# Nanobody substitutions against a Citrobacter gp53-like protein

The target is a gp53-like domain-containing protein from Citrobacter: MPSVPEIFIFANVGLGELALAGTMTGVFESAGYLKIPAIIGGAKRTLIVQWGLASGTTGKIATTYATAFPNAVLQVICSVADKSTGSGAVTLAVNQADVTSLASRTTVTITPSSSDFQGTTTARFISIGY

The starting binder is a nanobody, numbered sequentially along its chain: QVQLQESGGGLVQPGGSLRLSCAASGRISSNDLVSWFRQAPGKEREFVATALWGGGRAFYADSVQGRFTVSRDNAKNTVYLQMNSLKPEDTAVYYCAIFDLGSDGDVYAYWGQGTQVTVSS

Backbone model:
């Protein structure tokens, strides 16, 4: 085995910018994330995929991300995570009007339909941003 | 409507500690973000710390991570900022803010008047 650092070995065998962008890191928990480093436009950028659960009674549901998006949230997808409705589906809306705001980069806000929302509801989400 | 009043600012030596308080008049929802911002002379207001009133992970600016801690006291309706290992670069007017995430997608912010923190020998 060569005594050189692994980074130096990757460059010498032509593994290029992907190997030099860095290692993916993350937390694989019920609320967690994966940081995906990349070279975008010649600069290092990190895409963050994160997920979690939010629970509440009727009305707005909010929770904090496992880690903050430094720059912006790009997309949020959510769904009902429990059987709270018994008689029908719960429609969920995600409020992300300003994707660069402190609120959008640190919290997810989910608004259940009041006509379909009965008692405590848990929603699960996946959010992508950087 | 919520009104915010910061207190606890002052003059402190480098390496010192200070605790800021932000008393709120009116109810803070568990879904509201409680935050601290600061503004140095001639600079734009910058983010310092935030947390949900109802609990969860707090987030900090890189420049204060590990030195500052945001906390809440429900009984006193008060937000705190504990500032340790203070540096001259922390000199600023510190503002408390609450962000109410409206049901129609708007974000409403309530700001305090600010309290001066000066770190100088």
């Amino acid at each position: 085995m060569p005594s050189v650092p692994e980074i130096f070995i990757f460059a010498n065998v032509g593994l290029g910018e992907l190997a030099l962008a860095g290692t993916m890191t993350g937390v694989f928990e019920s609320a967690g994330y994966l940081k995906i480093p990349a070279i975008i436009g010649g600069a290092k950028r990190t895409l963050i995929v994160q997920w979690g659960l939010a629970s509440g009674t009727t009305g707005k549901i909010a929770t904090t991300y496992a880690t903050a998006f430094p720059n912006a949230v790009l997309q949020v997808i959510c769904s009902v995570a429990d059987k709270s409705t018994g008689s029908g589906a719960v429609t969920l809306a995600v409020n992300q009007a300003d994707v660069t705001s402190l609120a959008s980069r640190t919290t997810v806000t989910i608004t259940p339909s009041s006509s379909d929302f009965q008692g405590t509801t848990t929603a699960r989400f996946i959010s992508i941003g950087y | 409507q919520v009104q915010l009043q910061e207190s606890g600012g002052g003059l402190v030596q480098p390496g010192g500690s200070l605790r800021l308080s932000c008393a709120a008049s009116g109810r803070i929802s568990s879904n509201d973000l409680v935050s601290w911002f600061r503004q140095a002379p001639g600079k734009e207001r910058e983010f310092v710390a935030t947390a949900l009133w109802g609990g969860g992970r707090a987030f900090y600016a890189d420049s204060v991570q590990g030195r500052f801690t945001v906390s809440r006291d429900n009984a006193k309706n008060t937000v705190y900022l504990q500032m340790n290992s203070l540096k001259p670069e922390d000199t600023a007017v510190y503002y408390c803010a609450i962000f109410d995430l409206g049901s129609d997608g708007d974000v409403y912010a309530y700001w305090g008047q600010g309290t001066q923190v000066t770190v100088s020998s």

All structures here are computed, so every effect on binding is a prediction rather than a measurement.

## Mutant 1

Do S35V and L52T favour or disfavour predicted binding?

They strongly disfavour it, compared with the starting design, which serves as the reference. In the binder, CDR1's S35 only grazes target L102, while CDR2's L52 lies against target strand residues A62, T63, T64 and T107. Shorter, more polar threonine may cover that surface poorly, but the mutant has no reliable pose to confirm this.

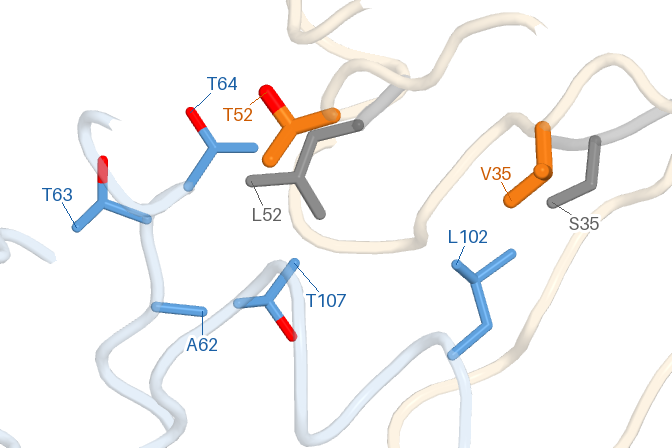
L52T and S35V near target A62, T63, T64, L102 and T107, with old side chains gray, new ones orange and target residues blue. Each close-up shows one of several predicted models, with close polar atoms joined by dashes; only those that persist from model to model count as bonds in the text.

## Mutant 2

Is the interaction likely to be reinforced by T50W and F59D?

No, it is likely to be badly undermined. Both sit in CDR2, where T50 touches the target's helical L102 and F59 spreads over target T64, T67, A68 and T106. No convincing complex emerges. Tryptophan may crowd the first site, and aspartate may put a charge where a ring fits better.

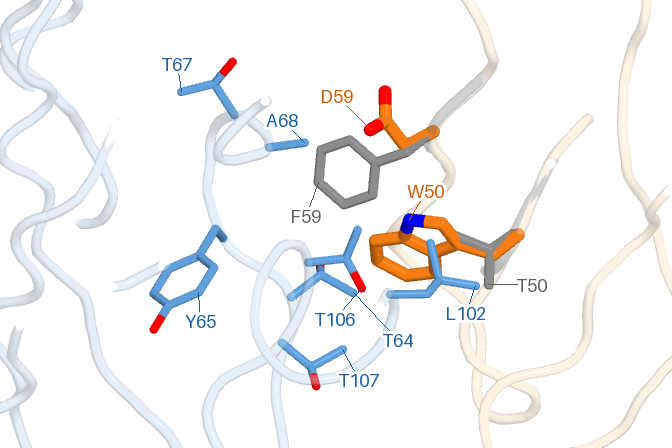
F59D and T50W, laid onto the reference pose, near target T64, T67, A68, L102 and T106.

## Mutant 3

Are L52Y and G102A expected to increase affinity?

No, a large decrease is expected. In the reference, binder L52 covers the target's strands, and G102 in CDR3 forms a backbone hydrogen bond with target K60. Tyrosine could be too bulky, or alanine could constrain the loop. Without a dependable pose, the contacts cannot say which.

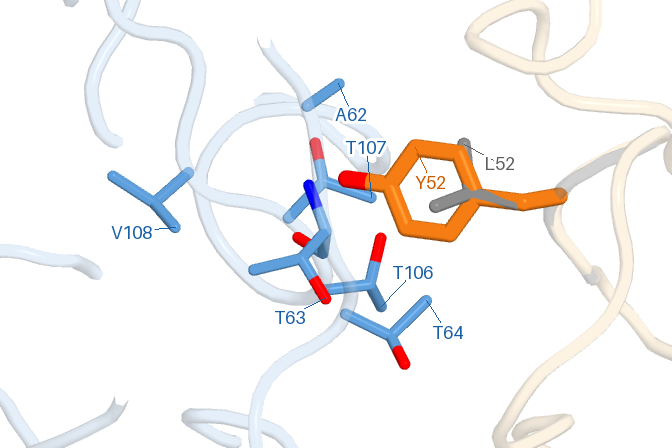
L52Y, laid onto the reference pose, near target A62, T63, T64 and T107.

## Mutant 4

What happens to modelled binding with N31M and G102A?

It increases, and this mutant becomes the reference. In CDR1, N31 touches target A62 and hydrogen-bonds to the backbone of target K60. Methionine gives up that bond and lies along K60, I61 and A62, where its flexible, nonpolar chain plausibly suits the hydrocarbon surfaces. Binder A102 keeps the backbone bond to K60.

Elsewhere in CDR3, F99 now meets target A103, L101 meets target T107, and D104 forms a salt bridge with target K60. Neither substitution can take sole credit, but alanine's presence here points to L52Y as the likelier problem in mutant 3.

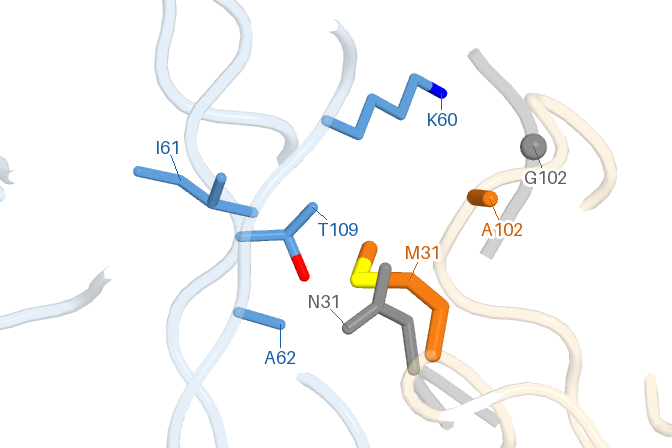
N31M and G102A beside target K60, I61, A62 and T109.

## Mutant 5

Would swapping in M31R and A102G be a predicted upgrade?

No, a severe downgrade. Binder R31 still touches target K60 but loses I61 and A62, and its positive charge may be unwelcome beside lysine. Restored G102 only brushes K60, and binder F99 leaves target A103. Contacts gained by binder L33 and F37 with target L102, and by binder L52 with target T107, do not compensate.

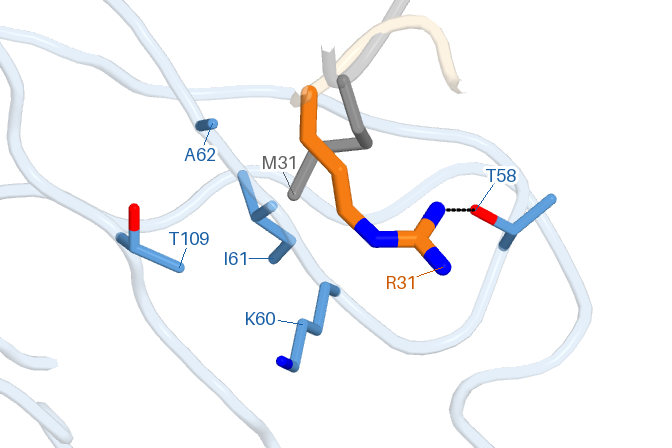
M31R beside target K60, I61 and A62.

## Mutant 6

Do L33R and R57T favour or disfavour binding in the model?

They disfavour it heavily, leaving no credible pose. L33 in CDR1 normally rests on the target's helical A103, a small nonpolar surface that may suit arginine poorly. R57 in CDR2 bonds through its backbone to target T64, and both touches target A66 and hydrogen-bonds to its backbone. Threonine may fall short of that loop.

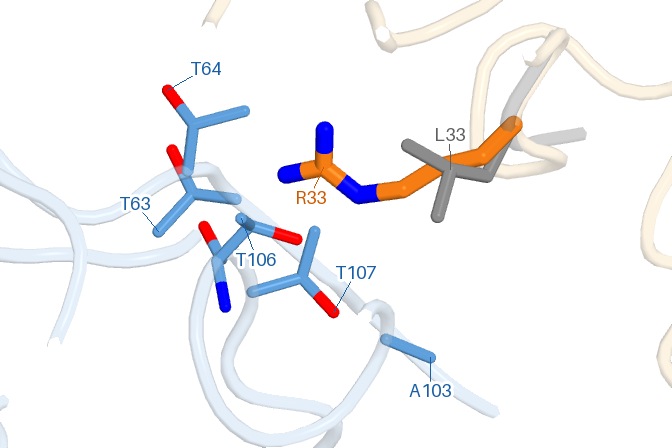
L33R, laid onto the reference pose, near target A103, T106 and T107.

## Mutant 7

Are F59Y and L101D likely to reinforce the interaction?

No, they are likely to weaken it greatly. Binder F59 nestles among target T64, Y65, T67, A68 and T106, while binder L101 leans on target T107. Tyrosine's hydroxyl and aspartate's charge could both be costly to bury, though the placement is too uncertain to blame either.

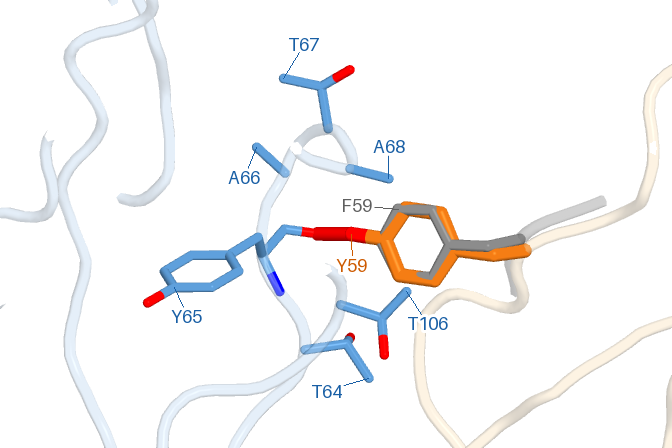
F59Y near target T64, Y65, T67, A68 and T106.

## Mutant 8

Is affinity expected to rise with L33F and G55A?

No, a steep fall is expected, with no trustworthy pose. A ring may be too large for binder L33's place against target A103. G55 in CDR2 hardly reaches target T64, but it may allow a backbone turn that alanine resists.

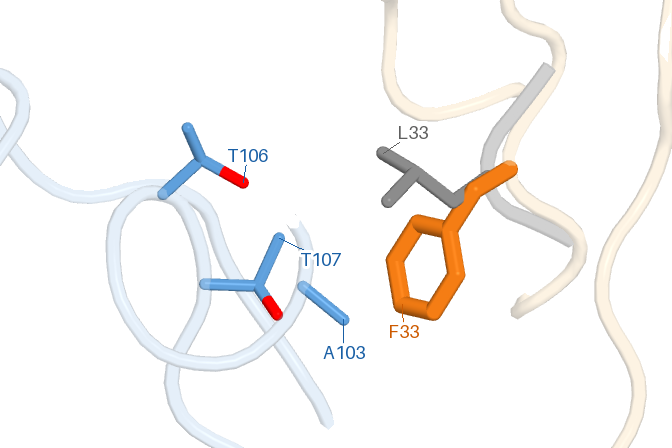
L33F, laid onto the reference pose, near target A103, T106 and T107.

## Mutant 9

If M31Q and S103D are introduced, what happens to predicted binding?

It drops sharply. Glutamine is close to methionine in size, but its polar amide may suit target K60, I61 and A62 less well. Binder S103 in CDR3 only skims K60. Aspartate might seem a natural partner for that lysine, yet no well-defined complex forms to show any pairing.

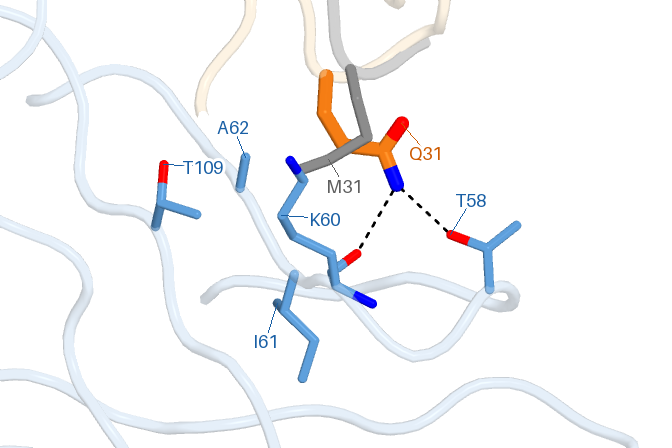
M31Q near target K60, I61 and A62.

## Mutant 10

Suppose L33T and L101Q are swapped in. Is that an upgrade in the model?

No, a major downgrade, and the binder's position is unresolved. Its leucines contact target A103 and T107, respectively. Making both positions more polar probably weakens that hydrophobic packing, although their separate effects are unknown.

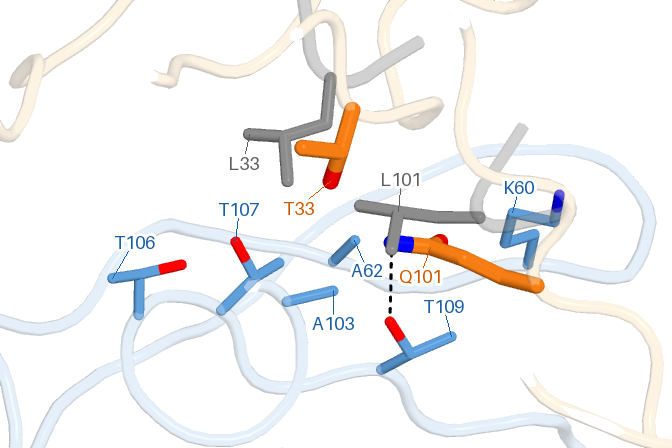
L33T and L101Q near target A103, T107 and T109.

## Mutant 11

Do I28L and R57N favour or disfavour computed binding?

They favour it, and both carry forward into the new reference. Binder position 28, in CDR1, makes no lasting target contact with either side chain. N57 keeps the backbone bond to target T64 and trades arginine's contacts with target A66 for a hydrogen bond to the backbone of target Y65. A short amide may fit this loop more neatly, though L28 could help indirectly.

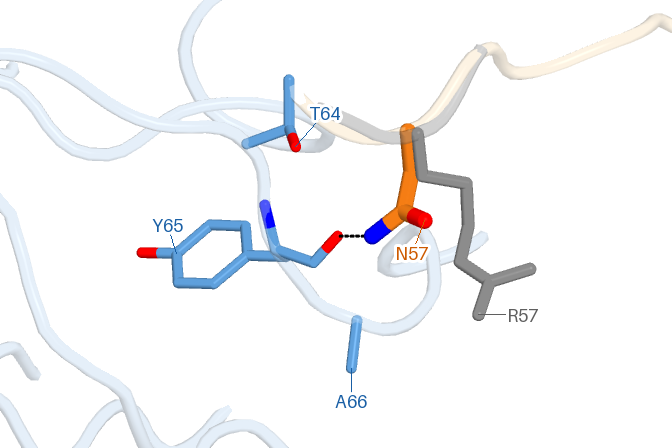
R57N beside target T64, Y65 and A66.

## Mutant 12

Is the interaction likely to be strengthened by M31N and N57R?

No, it is likely to be much weaker. These reversions restore the binder's original hydrogen bonds to the backbones of target K60 and A66, but give up the contacts with target I61 and Y65. Binder D104 loses its salt bridge, and binder L101 exchanges packing on target T107 for a backbone bond to K60. Binder L52 picks up T107. Since L28 and A102 remain, they appear insufficient to sustain the gains.

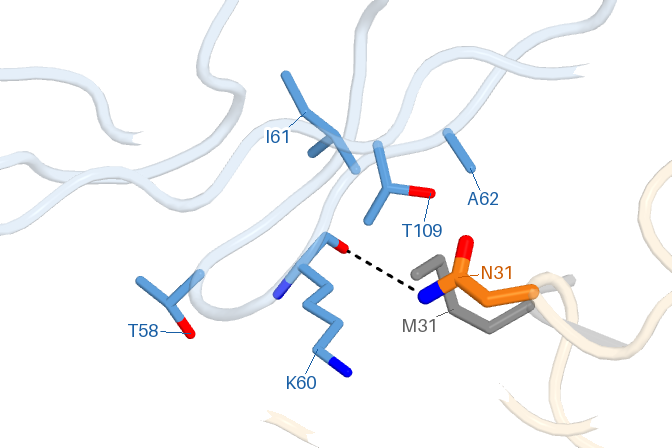
M31N beside target K60, I61 and A62.

## Mutant 13

Are L101V and Y108G expected to raise affinity?

No, little change is expected, so the reference stays. In CDR3, V101 replaces leucine's packing on target T107 with a backbone hydrogen bond to target T109, perhaps an even trade. Binder Y108 only grazes target L102, so losing that contact with glycine plausibly costs little.

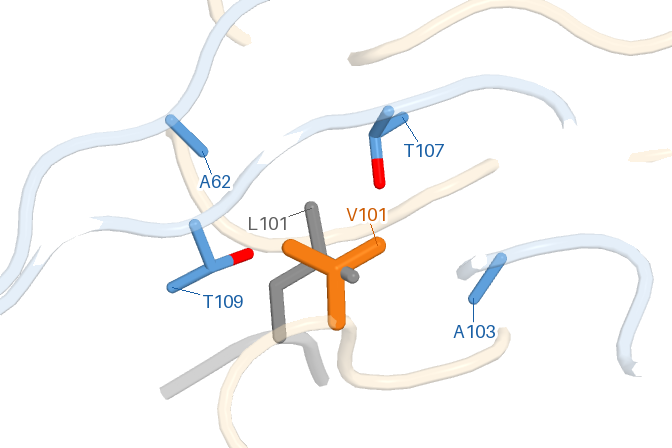
L101V near target T107 and T109.

## Mutant 14

What do N57V and A102G do to predicted binding?

They decrease it. Binder V57 retains the backbone bond to target T64, but lacks a polar side chain and loses the bond to target Y65. Binder G102 again has only faint contact with target K60, as in mutant 5. Alanine may help hold CDR3 in place, but either loss could explain the decline.

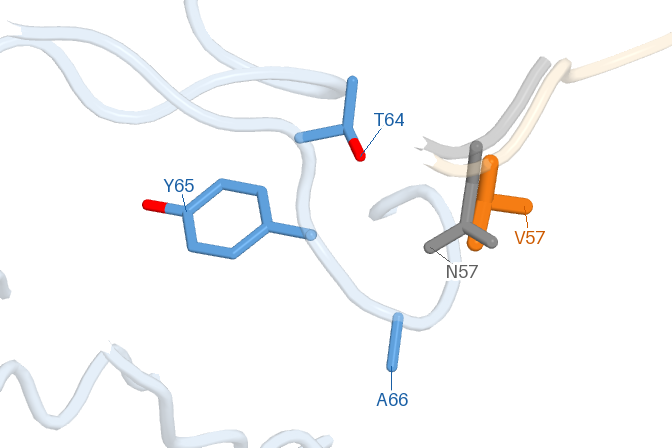
N57V beside target T64, Y65 and A66.

## Mutant 15

Would L33F and L52F be a predicted upgrade?

No, a large downgrade, with no settled pose. Binder L33 fits against target A103, and binder L52 against target A62, T63 and T64. Phenylalanine keeps both positions nonpolar, so the result suggests that shape matters too, echoing mutants 3 and 8.

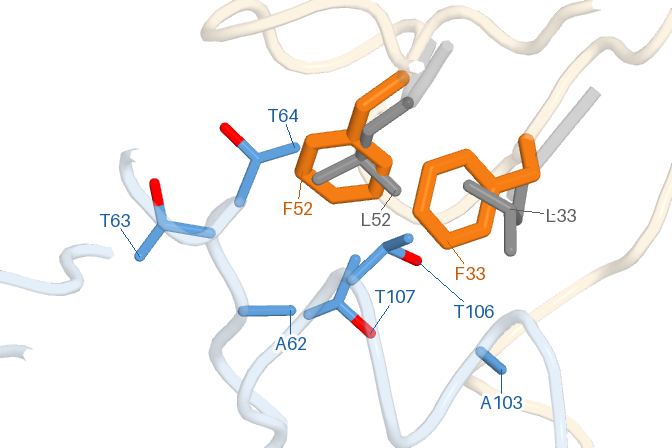
L33F and L52F near target A62, T63, T64 and A103.

## What does this target want from a binder?

The best design is mutant 11, carrying I28L, N31M, R57N and G102A. It is predicted to bind far better than the start, with moderate confidence in its interface.

Its sequence is: QVQLQESGGGLVQPGGSLRLSCAASGRLSSMDLVSWFRQAPGKEREFVATALWGGGNAFYADSVQGRFTVSRDNAKNTVYLQMNSLKPEDTAVYYCAIFDLASDGDVYAYWGQGTQVTVSS

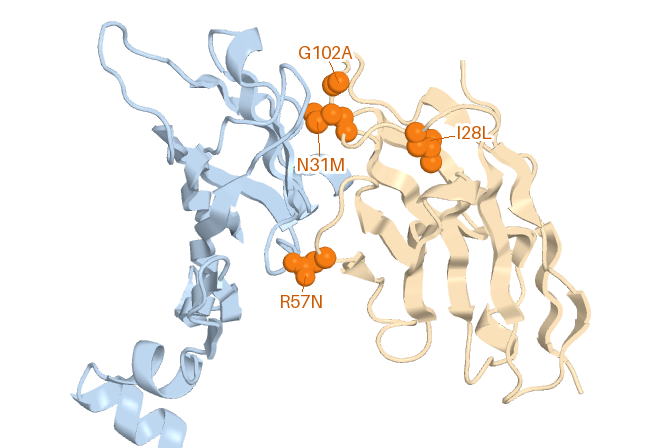
The final complex, with the target pale blue, the binder pale orange and side chains that differ from the start as orange spheres.

The predictions favour nonpolar packing along the target's strands, with binder M31 over target K60 to A62 and binder L52 over target A62 to T64. Against the target's helical residues, binder L33 and F99 cover A103, while framework F47 and CDR2's T50 meet L102. Binder F59 spans the target's T64 to A68 region and T106.

Around this packing, the predictions favour short polar side chains and backbone bonds. Binder N57 engages target T64 and Y65, binder A102 and acidic D104 hold target K60, and binder D106 bonds to the backbone of target D98. Binder position 101 appears to accept leucine or valine, and Y108 seems dispensable.

The designs that fare poorly suggest avoiding polar or charged side chains at binder positions 31, 33 and 101, rings at 33 and 52, shortening L52, and replacing F59. Because every substitution is tested in a pair, these preferences remain inferences.